# Minibinder mutations against peptide-methionine (R)-S-oxide reductase

The target is a peptide-methionine (R)-S-oxide reductase from Panarthropoda.

Target sequence: MKVADMSRSKSSTTSQKSSSSGTGHQPPQDLTMEKKEELIAKLTPLQYHVTQEAGTERPFTGKYNKFYEKGTYICVVCSQELFSSETKYDSGCGWPAFNDVLDKGKVTLHTDPSIPGGNILLLITQPGRVRTEVRCAKCAAHMGHVFEDGPPPTRKRYCINSASIEFMPAGSERKDGSS

Starting binder: GRRRRRRLERALEEIEEIAREELGEELAEELIRFLRELVEEGAFDDDRELRRRLASPGAEPVFWYFAEEPRVSPAELARVERLARRLRRRLAAQ

In silico complex, binder last:
């Protein structure tokens, strides 16, 4: 809701918070910059382009675009659980679509005024073109966008790049073998 | 196999015809090249899926992806969006 209610902790706070002034929008939780850099280093070029450069994978090519197995989708960077297979549906678009997140605190939403060609006049005259970016709340990885044309009851369509998530089959344990 | 491939090619030819009207020859050729690459990558099982996806109300972002900077000018973007709506009507009729 109100993101900035206590935002100015940069002043006078003890050393822990001020030390990250160079990162500006450090995720508020448990990741250090060093740990985040380690996780990012493991990404494929496409995963990096999507999650760290806010890129969009080619439509219809993502590995989860036509995938409906039971399980949970996690952030490809930090492994936070984000979406359930129970909310995945075929919206007809070129990317995986979910009608809900597992919990509203798992993502953050950001106004995205970008459009092809940088035509700001189209945004002013057609404000419905302003998209809402979805990021992982834990590590700030770009995931995709959310639209209001989804099915009931939420009426949301989370249009998510396959390259921003990883699938965990139902009944499986995440294989986070440090090797 | 070969029959499925021919049906996909015919669908692409239909799309190309409409795209030339809306975009002009050069941009239409770019769009068709883009779509053909997706077909070659296996993005669609057959021509029915190709038509259904492009006819979907949710397909507009696919055309935004095609128009991504620096591919089209702002003036051309309106034509790409009009194409998307025209394709939706034409392909949904099948």
């Amino acid at each position: 809701m109100k993101v900035a209610d206590m935002s100015r902790s940069k002043s006078s706070t003890t050393s822990q918070k001020s030390s990250s002034s160079g990162t500006g929008h450090q995720p508020p939780q448990d990741l250090t910059m060093e740990k985040k850099e380690e996780l990012i280093a493991k990404l494929t070029p496409l995963q990096y382009h999507v999650t760290q450069e806010a890129g969009t994978e080619r439509p219809f090519t993502g590995k989860y675009n036509k995938f409906y197995e039971k399980g949970t989708y996690i952030c490809v960077v930090c492994s936070q659980e984000l979406f359930s297979s129970e909310t995945k549906y075929d919206s007809g678009c070129g990317w995986p679509a979910f009608n809900d997140v597992l919990d509203k605190g798992k993502v953050t939403l950001h106004t995205d005024p970008s459009i092809p060609g940088g035509n700001i006049l189209l945004l002013i005259t057609q404000p419905g073109r302003v998209r809402t970016e979805v990021r992982c709340a834990k590590c700030a990885a770009h995931m995709g966008h959310v639209f209001e044309d989804g099915p009931p009851p939420t009426r949301k369509r989370y249009c998510i790049n396959s390259a921003s998530i990883e699938f965990m089959p139902a009944g499986s344990e995440r294989k986070d073998g440090s090797s | 196999g070969r029959r499925r491939r021919r049906r996909l090619e015919r669908a692409l030819e239909e799309i190309e015809e409409i795209a030339r009207e809306e975009l002009g020859e050069e941009l239409a050729e770019e769009l068709i090249r883009f779509l053909r690459e997706l077909v070659e990558e296996g993005a669609f099982d057959d021509d029915r899926e190709l038509r259904r996806r492009l006819a979907s109300p949710g397909a507009e972002p696919v055309f935004w992806y095609f128009a991504e900077e620096p591919r089209v000018s702002p003036a051309e973007l309106a034509r790409v969006e009009r194409l998307a709506r025209r394709l939706r009507r034409r392909l949904a009729a099948q």

All structures and binding effects here are computed, not measured.

## 1. Position 65

The first candidate has arginine in place of Tyr65, a helix 4 residue that packs against the target's Thr56, Arg58, Pro59 and Trp95. The model expects binding to fall sharply. It finds no reliable pose, so the starting design remains the incumbent. This patch probably needs the broad aromatic ring, and a positive charge may clash with the target's Arg58.

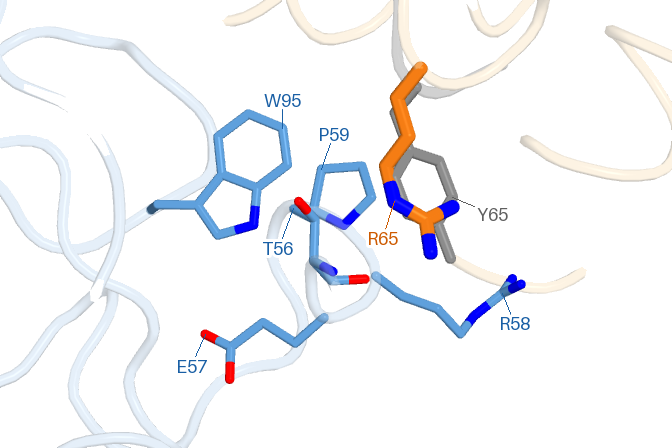
Arginine (orange) in place of Tyr65 (gray), overlaid on the earlier pose, with target Thr56, Arg58, Pro59 and Trp95 (blue). These views use one predicted model apiece and draw its polar contacts as dashes; the text follows the consensus of the predictions, so the two can differ.

## 2. Position 53

Methionine goes in place of Arg53, which reaches from helix 3 to the target's Phe60 and Gly92 and forms a salt bridge with its Asp90. This variant is predicted to bind more tightly and becomes the incumbent. Met53 keeps only the Phe60 contact, while binder Leu38 gains packing on that ring and binder Trp64 on target Ile115 and Pro116. A flexible, nonpolar neighbor may suit Phe60 well enough to outweigh the lost salt bridge.

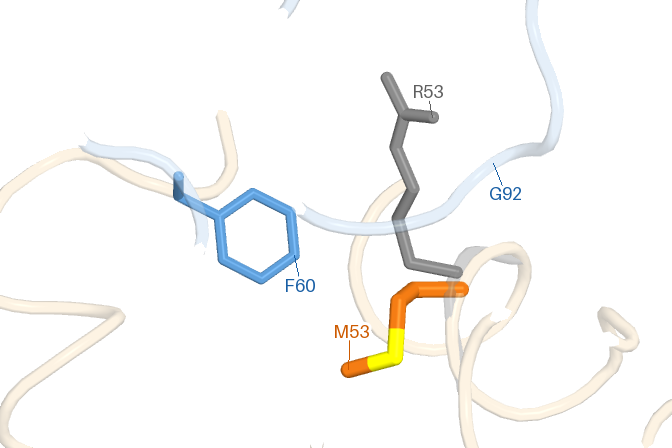
Methionine in place of Arg53 by target Phe60 and Gly92, with the old binder overlaid on the new pose.

## 3. Positions 38 and 41

Helix 2 takes phenylalanine in place of Leu38, which touches target Phe60, and arginine in place of Glu41, which pairs with target Arg58. Carrying both, the binder is expected to bind much like the incumbent, which stays. Phe38 spreads over the target's Arg58, Pro59 and Phe60, but Arg41 finds no stable partner and binder Ala67 leaves target Pro116. The gains and losses may cancel.

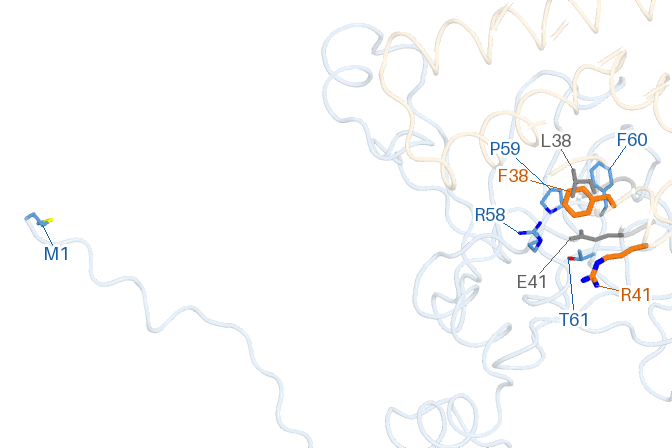
Phenylalanine in place of Leu38 and arginine in place of Glu41, with target Arg58, Pro59, Phe60 and Thr61.

## 4. Position 62

This candidate has leucine in place of Val62, which sits in helix 4 against the target's Pro59 and Trp95. Modeling suggests that the binder loses affinity, and the mutation is dropped. Leu62 keeps Pro59 but loses Trp95. Both side chains are hydrophobic, so the site seems to select for valine's compact, branched shape.

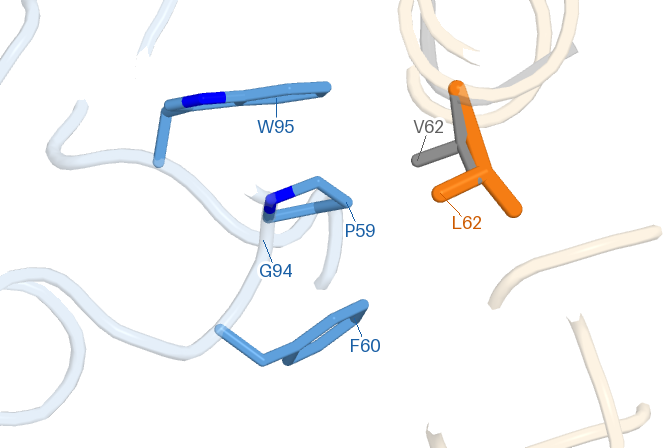
Leucine in place of Val62, with target Pro59, Phe60 and Trp95.

## 5. Position 58

Helix 4 receives glutamine in place of Gly58, which only grazes the target's Ser91, Cys93 and Arg157. Put simply, the binder is predicted to stick more tightly, and this becomes the incumbent. Gln58 packs on target Asp149 and Arg157 and hydrogen-bonds to the Asp149 backbone, although binder Trp64 leaves target Ile115 and Pro116. The long polar side chain apparently reaches surface that glycine left unused, and glutamine also generally favors a helix more.

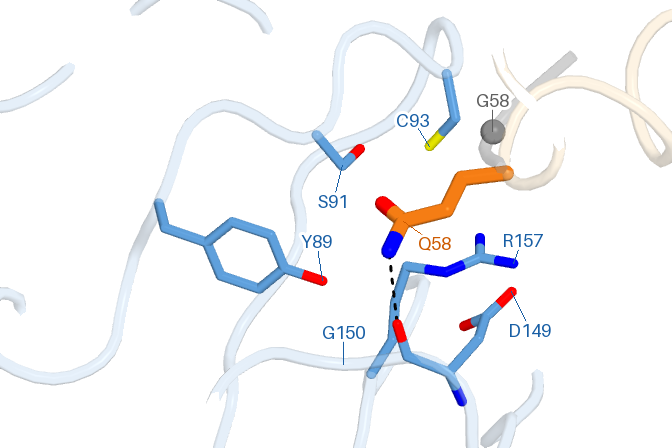
Glutamine in place of Gly58, with target Ser91, Cys93, Asp149 and Arg157.

## 6. Positions 11 and 60

The mutations are valine in place of Ala11 in helix 1 and arginine in place of Glu60 in helix 4. Neither old residue has a lasting target contact. Adding the pair should make predicted binding tighter, and both are carried forward. Val11 still makes no contact, Arg60 lies near the like charge of target Arg129, and binder Asp45 gains a salt bridge with target Lys66. These contacts do not readily explain the gain, and neither mutation can be credited alone.

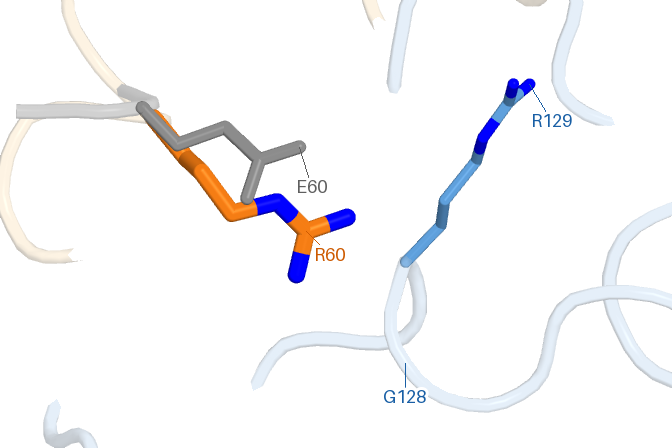
Arginine in place of Glu60, with target Gly128 and Arg129.

## 7. Position 67

Phenylalanine goes in place of Ala67, a helix 4 residue resting on target Pro116. The model expects binding to fall steeply, so the incumbent stays. The pose shifts and Phe67 settles on nothing. Binder Val62 gains target Phe60, but binder Leu38 loses it, and binder Gln58 loses contacts with target Asp149 and Arg157. The ring is probably too bulky for this spot.

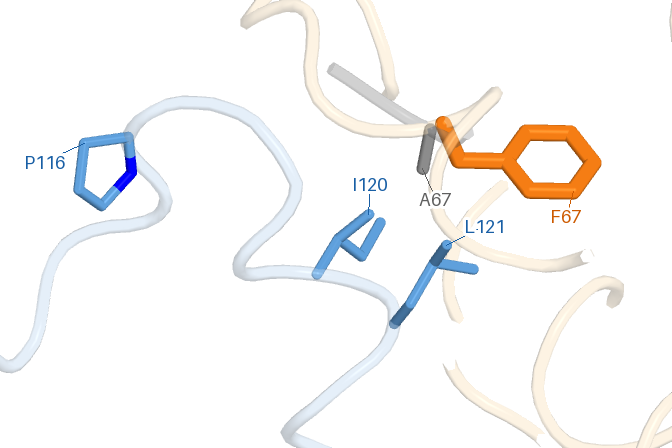
Phenylalanine in place of Ala67, with target Pro116, Ile120 and Leu121.

## 8. Positions 37, 49 and 77

This candidate has methionine in place of Glu37, asparagine in place of Glu49 and threonine in place of Leu77. The glutamates, in helices 2 and 3, form salt bridges with target Arg58 and Lys66 respectively, and the helix 5 leucine packs on target Pro116 and Arg129. The variant is predicted to bind far less tightly and is set aside. No dependable pose emerges. Losing charge pairing and hydrophobic bulk together is a plausible cause, though the shares cannot be separated.

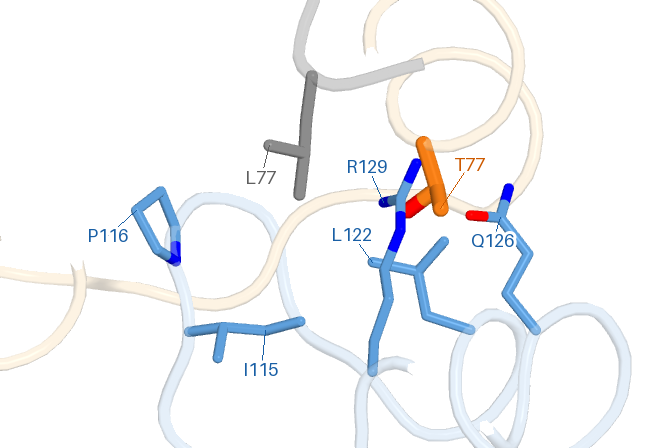
Threonine in place of Leu77, overlaid on the earlier pose, with target Pro116, Leu122 and Arg129.

## 9. Positions 49, 52 and 65

Helix 3 takes methionine in place of Glu49 and tyrosine in place of Arg52, residues that form salt bridges with target Lys66 and Asp90 respectively. Helix 4 takes histidine in place of Tyr65, which covers the patch around target Pro59 and Trp95. Carrying all three, the binder is expected to bind much worse than the incumbent, which stays. The model cannot place it with confidence. Candidate 1 makes the lost tyrosine a suspect, but the removed charges may also matter.

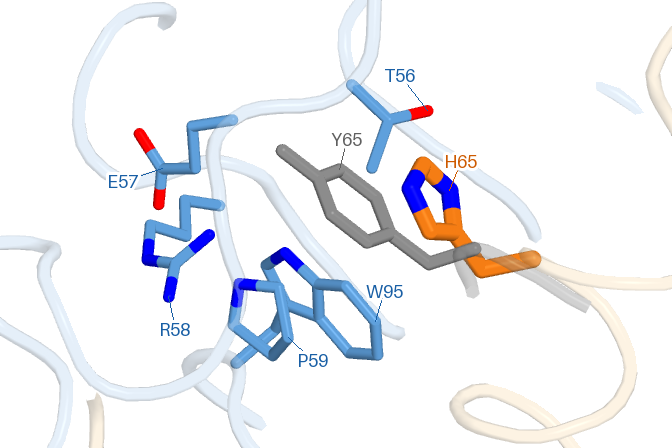
Histidine in place of Tyr65, overlaid on the earlier pose, with target Thr56, Arg58, Pro59 and Trp95.

## 10. Positions 34 and 78

Methionine goes in place of Phe34 in helix 2, and aspartate in place of Ala78 in helix 5. The phenylalanine brushes target Arg58 and Pro59, and the alanine brushes target Gln126 and Arg129. Modeling suggests a large loss of affinity, and neither is kept. Asp78 forms a salt bridge with Arg129, but Met34 has no lasting contact and the pose moves. Binder Gln58 loses its backbone hydrogen bond to target Arg157, and binder Ala67 leaves target Pro116. Phe34 may help brace the binder's fold, though it is not tested alone.

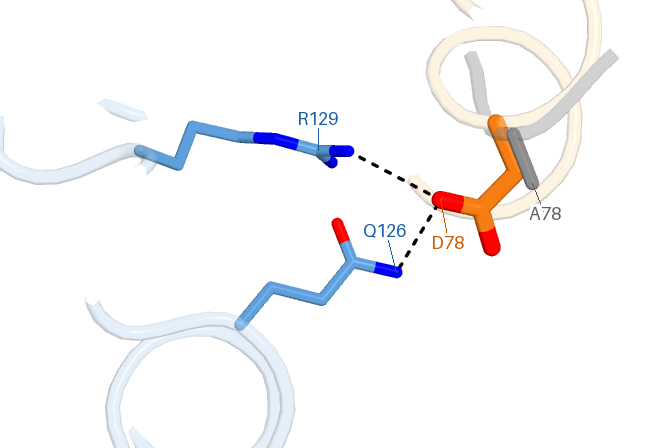
Aspartate in place of Ala78, with target Gln126 and Arg129.

## 11. Position 68

This candidate has arginine in place of Glu68, which packs on target Pro116 from the loop after helix 4. Put simply, the binder is predicted to stick far less tightly, and the incumbent stays. No trustworthy pose is found. The old contact does not explain so large an effect, though in this sequence the charge reversal may be unfavorable near the target's Arg129 and Arg131.

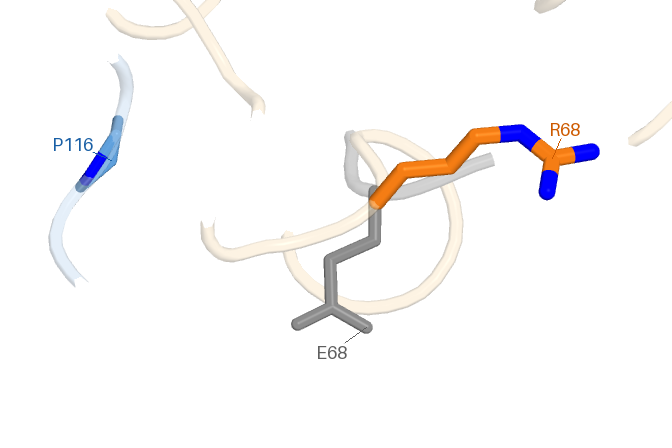
Arginine in place of Glu68, with target Pro116.

## 12. Position 62

Alanine goes in place of Val62, the helix 4 contact with target Pro59 and Trp95. This mutation should make predicted binding much weaker, and it is dropped. The model settles on no clear pose. Alanine probably leaves a gap where leucine fitted awkwardly, so the site appears sensitive to size in both directions.

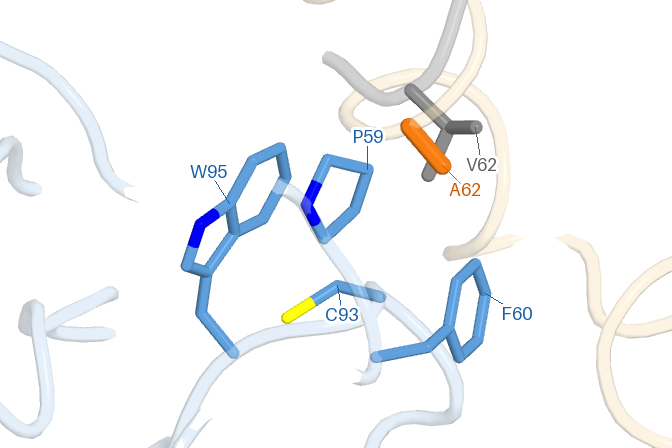
Alanine in place of Val62, with target Pro59, Phe60 and Trp95.

## 13. Positions 53, 68 and 74

The mutations are histidine in place of Met53, valine in place of Glu68 and histidine in place of Pro74. The methionine packs on target Phe60, the glutamate packs on target Pro116, and the helix 5 proline skims target Gly117, Asn119 and Arg129. The model expects binding to drop sharply, so the incumbent stays.

All the new residues make contact: His53 packs on target Phe60 and Gly92 and hydrogen-bonds to the Gly92 backbone, Val68 keeps Pro116, and His74 packs on target Asn119 and Leu122. Binder Phe34 also gains target Pro59. However, binder Leu38 loses Phe60 and binder Gln58 loses target Asp149, which may outweigh the additions.

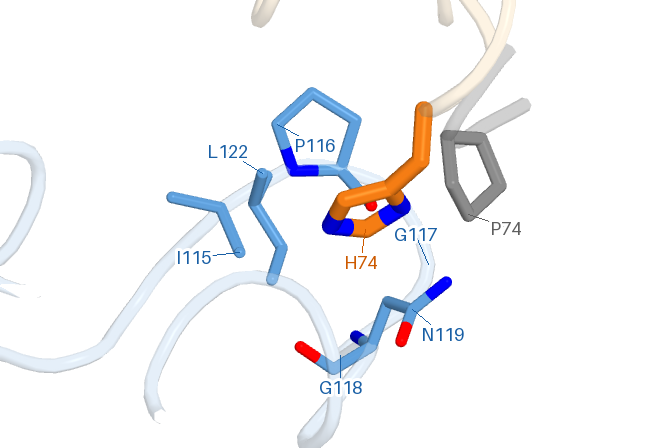
Histidine in place of Pro74, with target Gly117, Asn119 and Leu122.

## 14. Position 61

Helix 4 receives glutamate in place of Pro61, which packs on target Trp95 and Phe147. The variant is predicted to bind about as tightly as the incumbent and is not adopted. Glu61 keeps Phe147 and trades Trp95 for a salt bridge with target Arg157. Binder Glu68 pairs with target Arg131, while binder Leu38 and Ala43 lose contacts with target Phe60 and Lys66 respectively. The new charge pairs seem only to offset the losses.

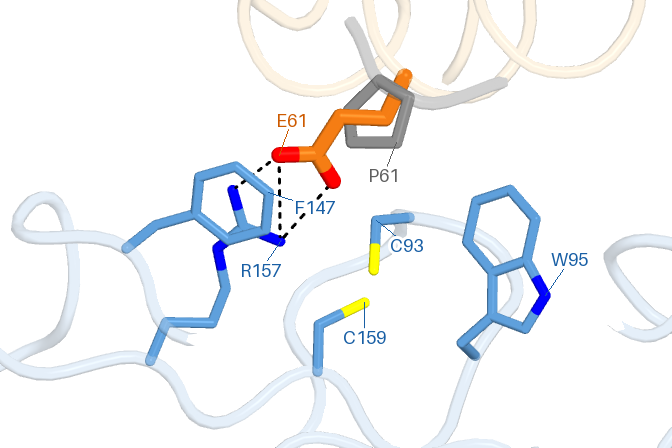
Glutamate in place of Pro61, with target Trp95, Phe147 and Arg157.

## 15. Position 64

Tyrosine goes in place of Trp64, which spans the target's Arg129, Arg131 and Phe147 from helix 4. Carrying it, the binder is expected to bind far worse, and the incumbent stays. Tyr64 reaches only Arg129, and binder Gln58 loses its hold on target Asp149 and Arg157. Tryptophan's larger ring system is probably needed to bridge the arginines and the phenylalanine.

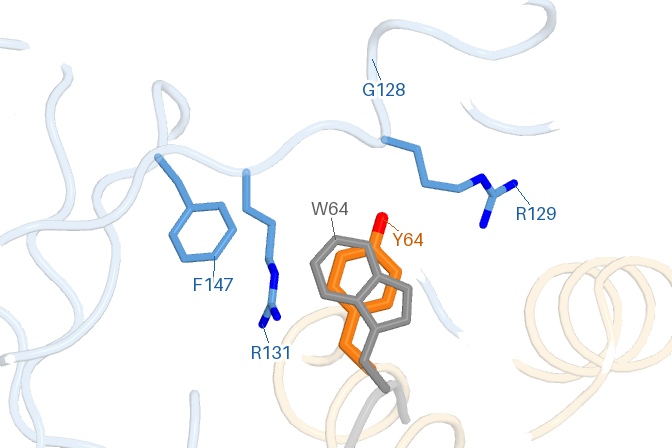
Tyrosine in place of Trp64, with target Arg129, Arg131 and Phe147.

## 16. Positions 38, 68 and 78

This candidate has phenylalanine in place of Leu38, arginine in place of Glu68 and aspartate in place of Ala78. The old residues respectively pack on target Phe60, pack on target Pro116, and graze target Gln126 and Arg129. Modeling suggests that the binder gains affinity, and it becomes the incumbent.

Phe38 covers the target from Arg58 to Thr61, Arg68 keeps Pro116, Asp78 forms a salt bridge with Arg129, and binder Val62 gains Phe60. Wider packing and the added charge pair plausibly help, but no single mutation can be credited. Each appeared earlier in a neutral or much weaker candidate, Arg68 on its own, so context evidently matters.

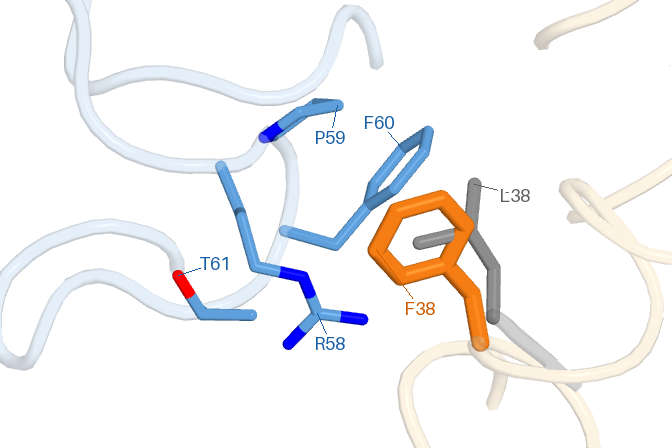
Phenylalanine in place of Leu38, with target Arg58, Pro59, Phe60 and Thr61.

## What the predictions favor

Candidate 16 is the best design overall, with a confidently modeled interface and far better predicted binding than the start. It carries Val11, Phe38, Met53, Gln58, Arg60, Arg68 and Asp78.

Final binder: GRRRRRRLERVLEEIEEIAREELGEELAEELIRFLREFVEEGAFDDDRELRRMLASPQARPVFWYFAREPRVSPAELDRVERLARRLRRRLAAQ

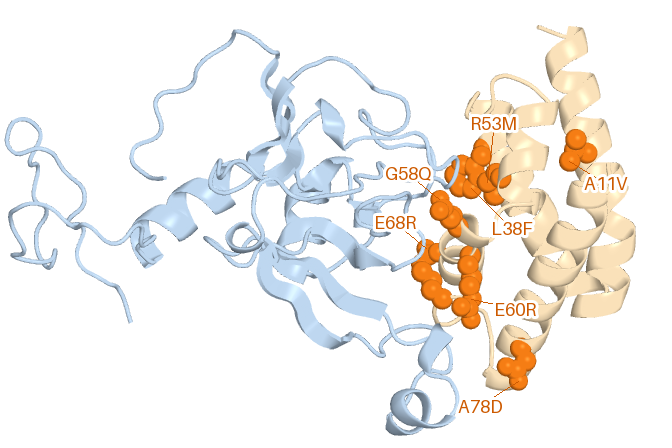
The final complex, with the target pale blue, the binder pale orange and side chains that differ from the start as orange spheres.

The predictions favor a closely fitted helix 4: valine at 62 and tyrosine at 65 against target Pro59 and Trp95, tryptophan at 64 across target Arg129, Arg131 and Phe147, and glutamine at 58 reaching target Asp149 and Arg157. Around target Phe60, they favor nonpolar binder residues such as Met53, Phe38 and Phe44.

The best design also meets the target's positive charges with acids: Glu37 and Glu41 for Arg58, Asp45 and Glu49 for Lys66, and Asp78 and Glu81 for Arg129. None is tested alone, so their individual value is less certain.

The predictions argue against resizing the binder's Val62, replacing its Trp64 or Tyr65, putting a bulky ring at 67, or introducing Arg68 by itself. They also give little reward to new contacts that come at the expense of those with target Phe60, Asp149 and Arg157.